Scientist: A loop methionine on our target, the hydrogenase maturation factor HypA, meets a cluster of aromatic side chains from a 66-residue minibinder.

The target sequence is MHEYSIAARVAEIVRAASREHNRRVLSATVAVGPLSMVVPELLYEAWASVTANSELAGAELRIEHVPVRAVCLDCGHETESYTPFVECASCGSLRLKLQSGHELDVLHADLEDAPEDASGDCAAADRHRQ

The starting binder is VSEEDYYQIFAAAHYFIAKEGARNLEEIIRKAVEARGVEELKSEEFLRKAREKFRDYFYRRYGIPQ

The two are predicted to dock like this:
Amino acid sequence: MHEYSIAARVAEIVRAASREHNRRVLSATVAVGPLSMVVPELLYEAWASVTANSELAGAELRIEHVPVRAVCLDCGHETESYTPFVECASCGSLRLKLQSGHELDVLHADLEDAPEDASGDCAAADRHRQ
Amino acid sequence: VSEEDYYQIFAAAHYFIAKEGARNLEEIIRKAVEARGVEELKSEEFLRKAREKFRDYFYRRYGIPQ
């Protein structure tokens, strides 16, 4: 359920980008930390389901894993983990101050190249319109 | 109580799953809160909110009931 809602939101974001630039979405990249409360395997399944019968069919979901980084409140040692199972590497304390690891962010979408649409998308024309 | 407190309890709860297992979500949250040692988090109100935030995740990931 939770992963389905997230996948639907990612799809909405990247679909908007696809329609704005009139180009197909090849992939969507999402940053996910171990403490995000997201199960990556379920997010992939939800993505496949959300995109199957839509203009996003065939678009890949890519997950960039962000590690937990934490500082121990008892000894000051810094610990890094790519799993949610975190204790201080030095003293075993669970009294940690989290610096990262709960990320859940849409980073970008990779769109199909614009093969014959060079007239409106050259760098000079785009800069002029800003 | 901040969102960081919830993430820190979420991480500590995982530790207790790995080391001791869990019968239910309430048990591992209580253990996590006690291990953190922050008195403001020992309230029944915090426990209730933490259970609400975590329940779907721990059920989906580990099959742990409330």

How do they fit together?

Colleague: That methionine is target Met37, contacted by binder Tyr7 and Phe10 on helix 1 and Phe54 and Tyr57 on helix 3. Helix 1 also covers target Phe85 and Leu94, while helix 2 hydrogen-bonds around target Arg95. All structures and binding effects here are computed, not measured.

Scientist: With the starting binder as the reference, what does p.Arg60Tyr do on helix 3?

Colleague: Predicted affinity increases, and this mutant becomes the reference. The arginine's salt bridge to target Glu3 goes, but tyrosine keeps the contact with target Leu42 and adds Val39. Covering those nonpolar side chains may repay the lost charge pair.

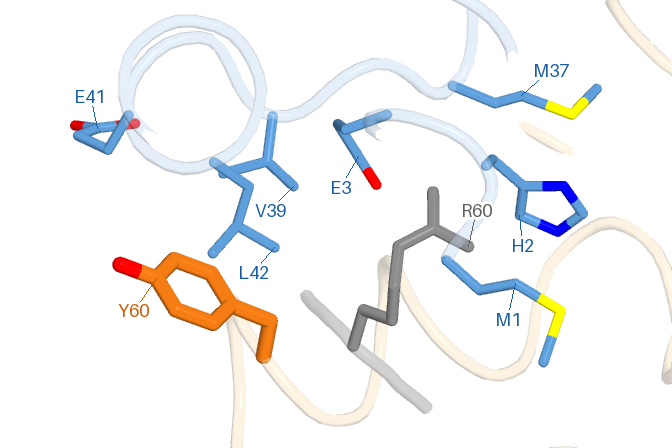
The p.Arg60Tyr edit, with the old side chain gray, the new one orange, and target residues including Glu3, Val39 and Leu42 blue. Only one of the repeated predictions is pictured each time, with dashes for its possible hydrogen bonds; the discussion ignores those that don't recur across predictions.

Scientist: What about p.His14Ser on helix 1?

Colleague: It is inferior by the score. Serine touches target Pro84 and Phe85 as histidine does. Elsewhere, binder Tyr15 gains a hydrogen bond to target Glu87, while binder Arg36 loses its backbone bond to target Arg95. That exchange offers no clear explanation.

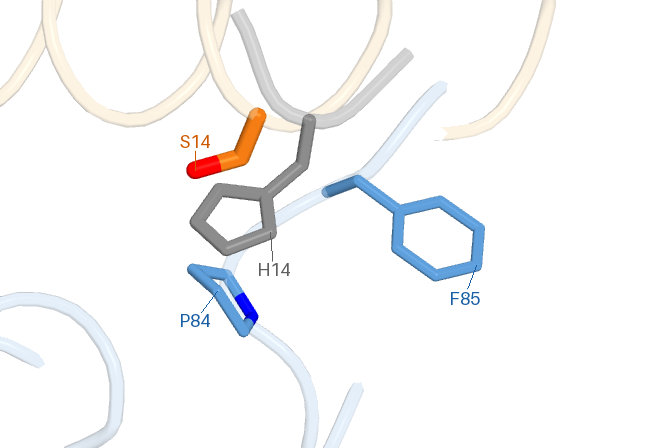
The p.His14Ser edit beside target Pro84 and Phe85.

Scientist: And p.Ala35Gln on helix 2 with p.Arg61Phe on helix 3?

Colleague: Predicted binding is weaker. Glutamine rests against target Leu94, which alanine only grazes. Phenylalanine meets target Val39 and Pro40 but gives up the reference's salt bridge to target Glu41. Either edit could be responsible.

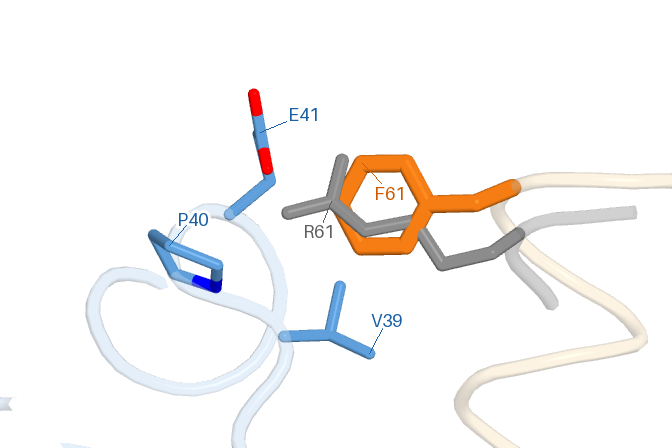
The p.Arg61Phe edit near target Val39, Pro40 and Glu41.

Scientist: How do p.Phe10Val, p.His14Trp and p.Tyr60Phe fare together?

Colleague: Predicted affinity decreases sharply. Valine keeps target Met37 but no longer reaches Leu35, tryptophan stays on target Pro84 and Phe85, and binder residue 60 loses its hold on target Val39 and Leu42. Thinner nonpolar packing is a plausible cause, though no single edit can be blamed.

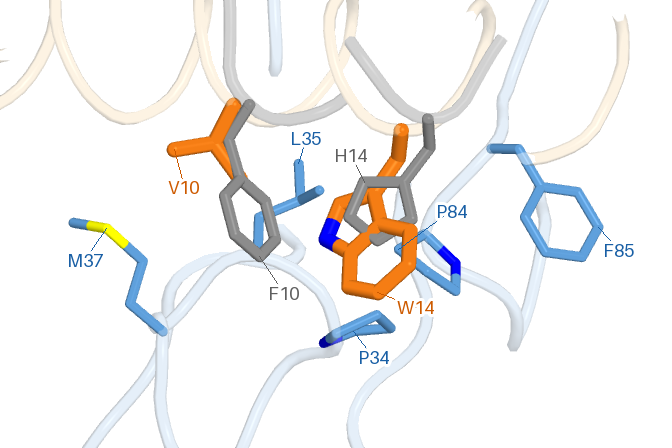
The p.Phe10Val and p.His14Trp edits with target Leu35, Met37, Pro84 and Phe85.

Scientist: What happens with p.Phe10Tyr alone?

Colleague: It is far inferior by the score. Both rings contact target Leu35 and Met37, so the contacts don't explain it. Perhaps the added hydroxyl is costly to bury among nonpolar groups.

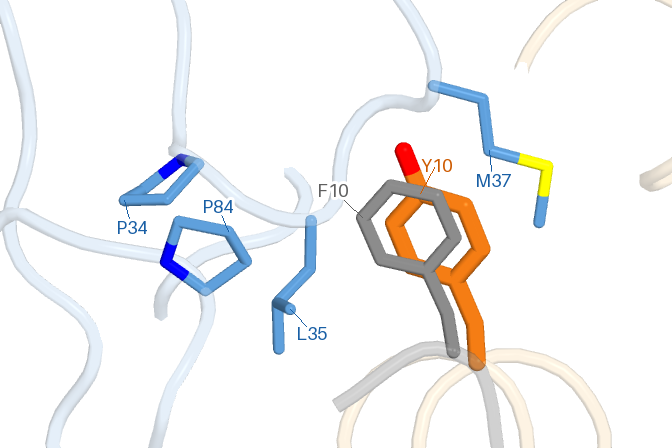
The p.Phe10Tyr edit beside target Leu35 and Met37.

Scientist: Suppose p.Arg36Val on helix 2 accompanies p.Arg61Glu.

Colleague: The pair is predicted to boost binding, and both edits join Tyr60 in the reference. Valine preserves the hydrogen bond to target Arg95, which uses the binder's backbone and needs no arginine. Glutamate lies against target Val39, replacing the salt bridge to target Glu41, and binder Ala12 picks up target Leu94. The two edits' contributions can't be separated.

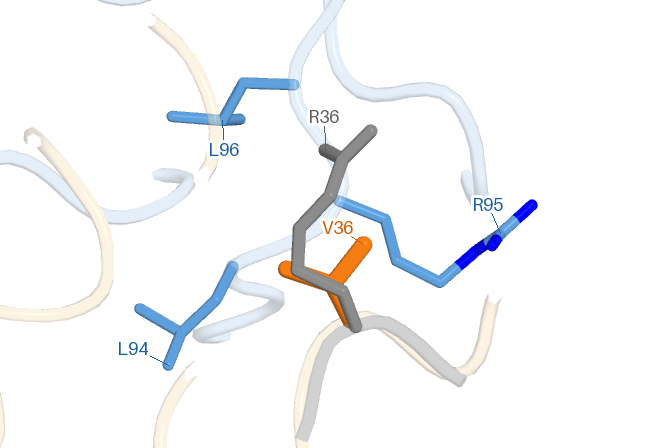
The p.Arg36Val edit alongside target Leu94, Arg95 and Leu96.

Scientist: Back on helix 1, what does p.Tyr7Gln do?

Colleague: It is predicted to diminish binding. Tyrosine spans target Met37 and His102, whereas glutamine touches only His102. The ring probably offers the flexible methionine a better surface than a polar amide can.

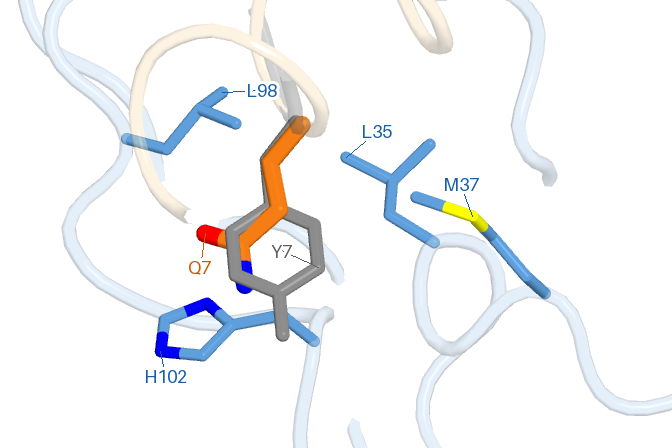
The p.Tyr7Gln edit near target Met37 and His102.

Scientist: And p.His14Ser combined with p.Tyr60Lys?

Colleague: Predicted affinity decreases. Serine retains target Pro84 and Phe85, while lysine keeps target Leu42 but drops Val39. Binder Tyr62 also leaves target Phe85, so lost packing may contribute.

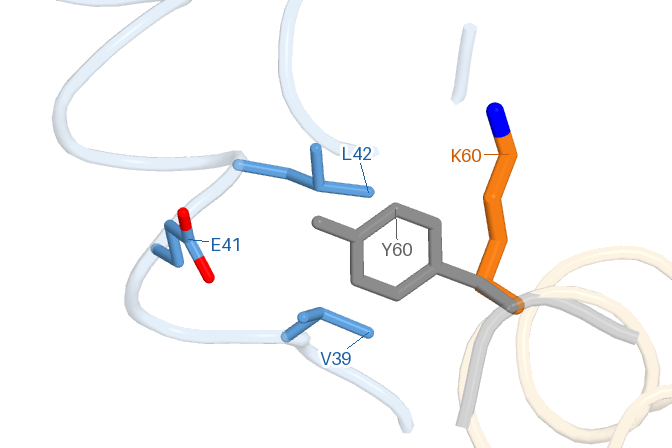
The p.Tyr60Lys edit with target Val39, Glu41 and Leu42.

Scientist: What of p.Tyr6Phe, p.Gln8Glu and p.Ala11Glu, all on helix 1?

Colleague: Predicted binding is much weaker. Binder residues 6 and 8 only skim the target, before and after. Binder Glu11 keeps alanine's contact with target Leu35, adds Leu98 and hydrogen-bonds to the backbone of target Val86. Burying a charge among leucines may cost more than that bond returns, though this edit isn't isolated.

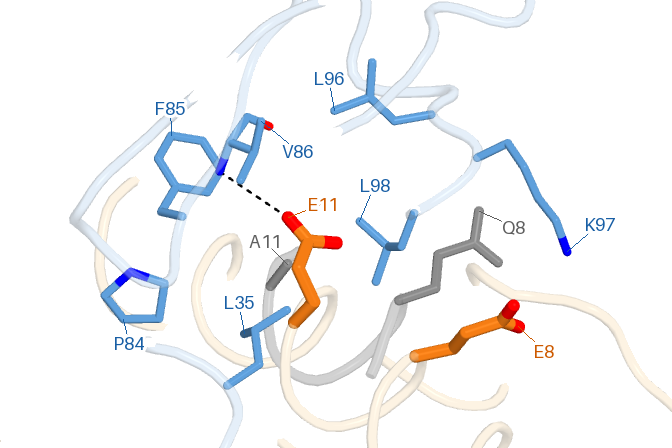
The p.Ala11Glu and p.Gln8Glu edits among target Leu35, Val86, Lys97 and Leu98.

Scientist: How about p.Tyr7Trp with p.Gln8Thr?

Colleague: That mutant is inferior by the score. Tryptophan holds target His102 but loses Met37, and threonine merely brushes target Leu98. The Met37 loss echoes p.Tyr7Gln, suggesting that ring shape matters, although threonine may share the blame.

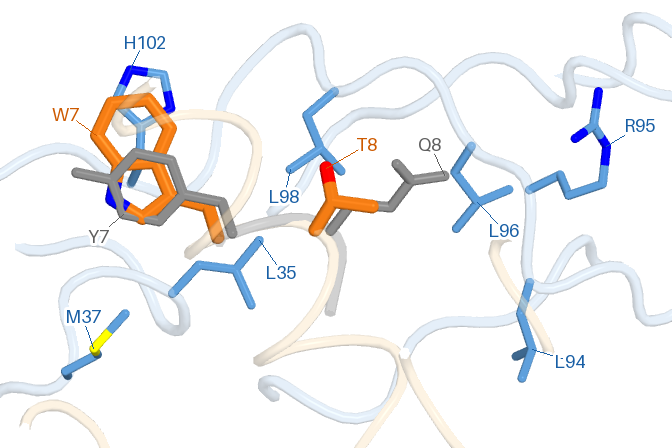
The p.Tyr7Trp and p.Gln8Thr edits near target Met37, Leu98 and His102.

Scientist: What follows from p.Glu20Lys on helix 1 plus p.Tyr60Lys?

Colleague: Predicted affinity is essentially unchanged, so the reference stays. Binder residue 20 has no lasting target contact either way. Here Lys60 reaches both target Val39 and Leu42, its hydrocarbon stem apparently standing in for the ring.

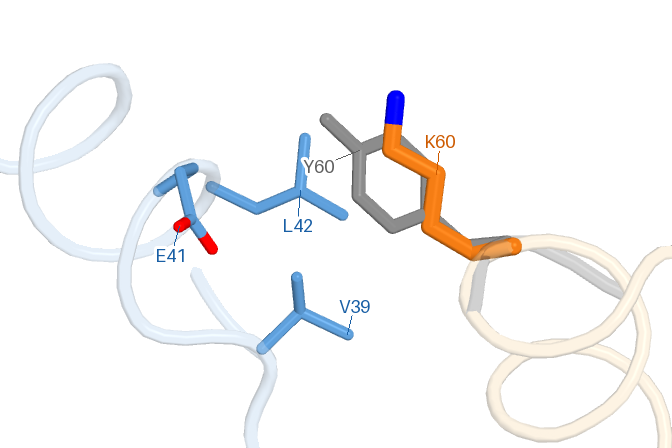
The p.Tyr60Lys edit beside target Val39, Glu41 and Leu42.

Scientist: And p.His14Ser and p.Tyr60Lys together with the loop edit p.Ala22Leu?

Colleague: Predicted binding is stronger, and all three enter the reference. Serine stays on target Pro84 and Phe85. Lysine gives up target Val39, keeps Leu42 and forms a salt bridge with target Glu3. The same mutant without p.Ala22Leu is inferior by the score, so leucine makes the difference in this combination. It has no persistent target contact, so its effect is presumably indirect.

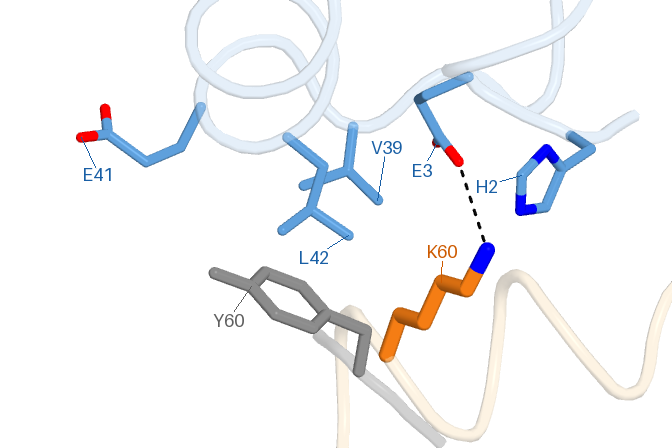
The p.Tyr60Lys edit with target Glu3, Val39 and Leu42.

Scientist: From there, what do p.Ala18Asn on helix 1 and p.Val36Thr do?

Colleague: They are about level with the reference by the score, and neither is kept. Asparagine touches target Phe85 as alanine does. Threonine, shaped much like valine, maintains the backbone hydrogen bond to target Arg95.

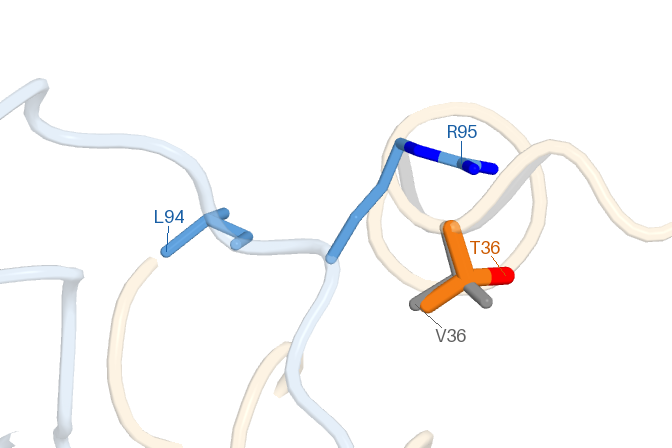
The p.Val36Thr edit next to target Leu94 and Arg95.

Scientist: What about p.Ala18Ser with p.Lys60Arg?

Colleague: Predicted affinity decreases greatly. Yet serine still meets target Phe85, and arginine keeps both the salt bridge to target Glu3 and the contact with Leu42. Binder Lys19 slips off target Phe85, but the contacts hardly account for so large a drop.

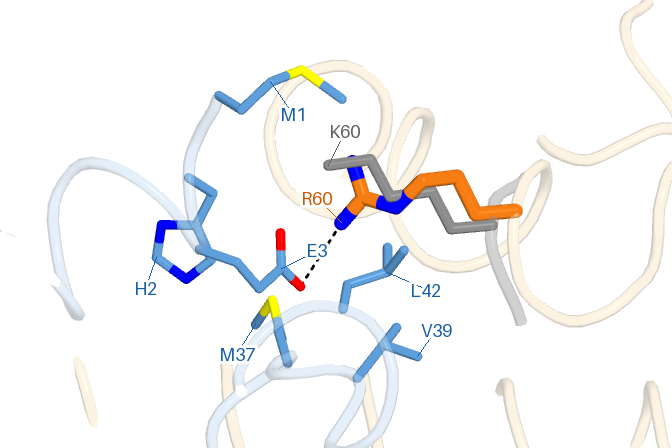
The p.Lys60Arg edit near target Glu3 and Leu42.

Scientist: How does p.Ala11Leu fare?

Colleague: It is predicted to diminish binding severely. Alanine sits lightly against the target, whereas leucine presses on target Leu35, Pro84, Val86 and Leu96. More contact need not mean a better fit: the extra bulk may keep helix 1 from seating comfortably.

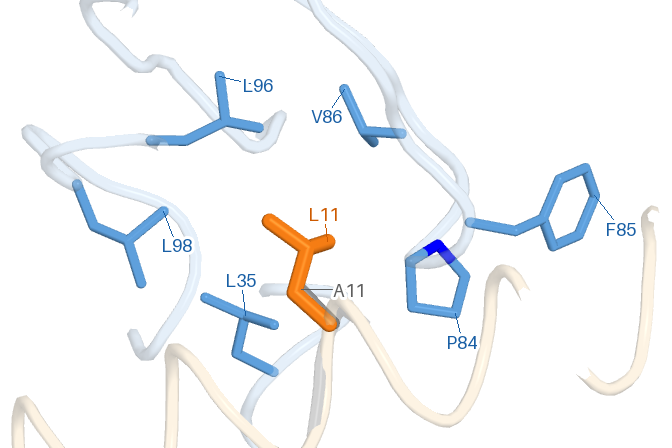
The p.Ala11Leu edit among target Leu35, Pro84, Val86 and Leu96.

Scientist: And p.Ala35Gln by itself?

Colleague: Predicted binding is far weaker. Alanine lies just within reach of target Leu94 and Arg95. The mutant can't be placed reliably on the target, so crowding by glutamine is only a guess.

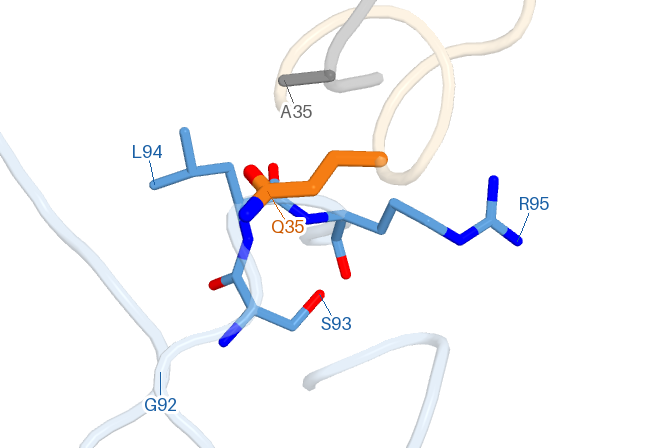
The p.Ala35Gln mutant laid onto the reference's pose, near target Leu94 and Arg95.

Scientist: What does p.Tyr15Arg on helix 1 do alongside the loop edit p.Gly37Ala?

Colleague: The pair is markedly inferior by the score. Arginine retains tyrosine's contacts with target Phe85 and Leu94 and turns the one with Glu87 into a salt bridge. Alanine grazes target Arg95, where glycine has no settled contact, and binder Lys19 loses target Phe85. Losing either the flat ring or glycine's backbone freedom could outweigh the new charge pair.

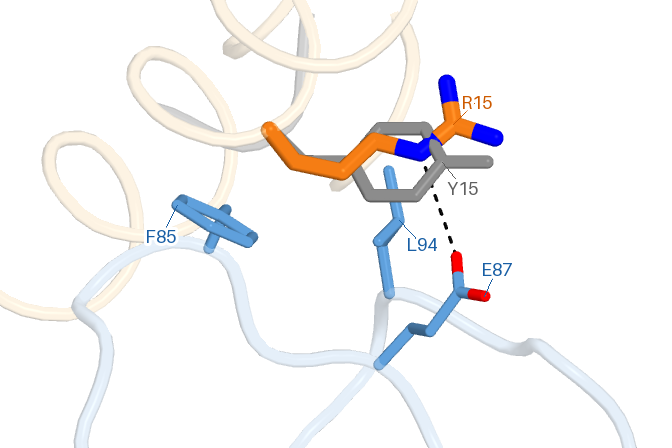
The p.Tyr15Arg edit with target Phe85, Glu87 and Leu94.

Scientist: Which design comes out best overall?

Colleague: The one carrying p.His14Ser, p.Ala22Leu, p.Arg36Val, p.Arg60Lys and p.Arg61Glu relative to the start. It is far superior to the starting binder by the score, and its interface is predicted with confidence.

Its sequence is VSEEDYYQIFAAASYFIAKEGLRNLEEIIRKAVEAVGVEELKSEEFLRKAREKFRDYFYKEYGIPQ

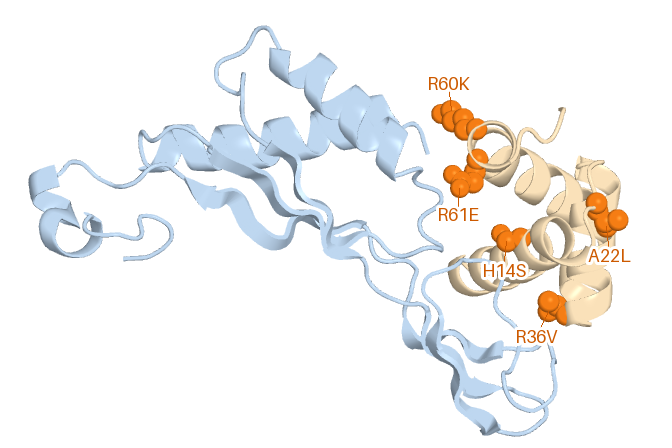
The whole final complex, with the target pale blue, the binder pale orange and side chains that differ from the start as orange spheres.

Scientist: So what does this target want from a binder?

Colleague: The predictions favor aromatic side chains over its nonpolar loops. Binder Phe10, Phe54 and Tyr57 surround target Met37, and binder Tyr7 ends up against target Leu35 and His102. Binder Tyr15 and Phe16 cover target Leu94, while binder Ser14, Tyr15, Ala18 and Lys19 gather around target Phe85.

For polar contacts, the final model has binder Gln8 bonded to the backbone of target Leu96, and the backbone of binder residue 36, where valine or threonine appears acceptable, bonded to target Arg95. Binder position 60 seems to suit a side chain that reaches target Leu42: tyrosine or, alongside binder Ser14 and Leu22, a lysine that also pairs with target Glu3.

The predictions disfavor a hydroxyl on binder Phe10, the replacements tried for Tyr7, and larger side chains at Ala11 or Ala35. They also caution against judging an edit by an added contact or salt bridge alone, since the same edits can fare differently in different combinations.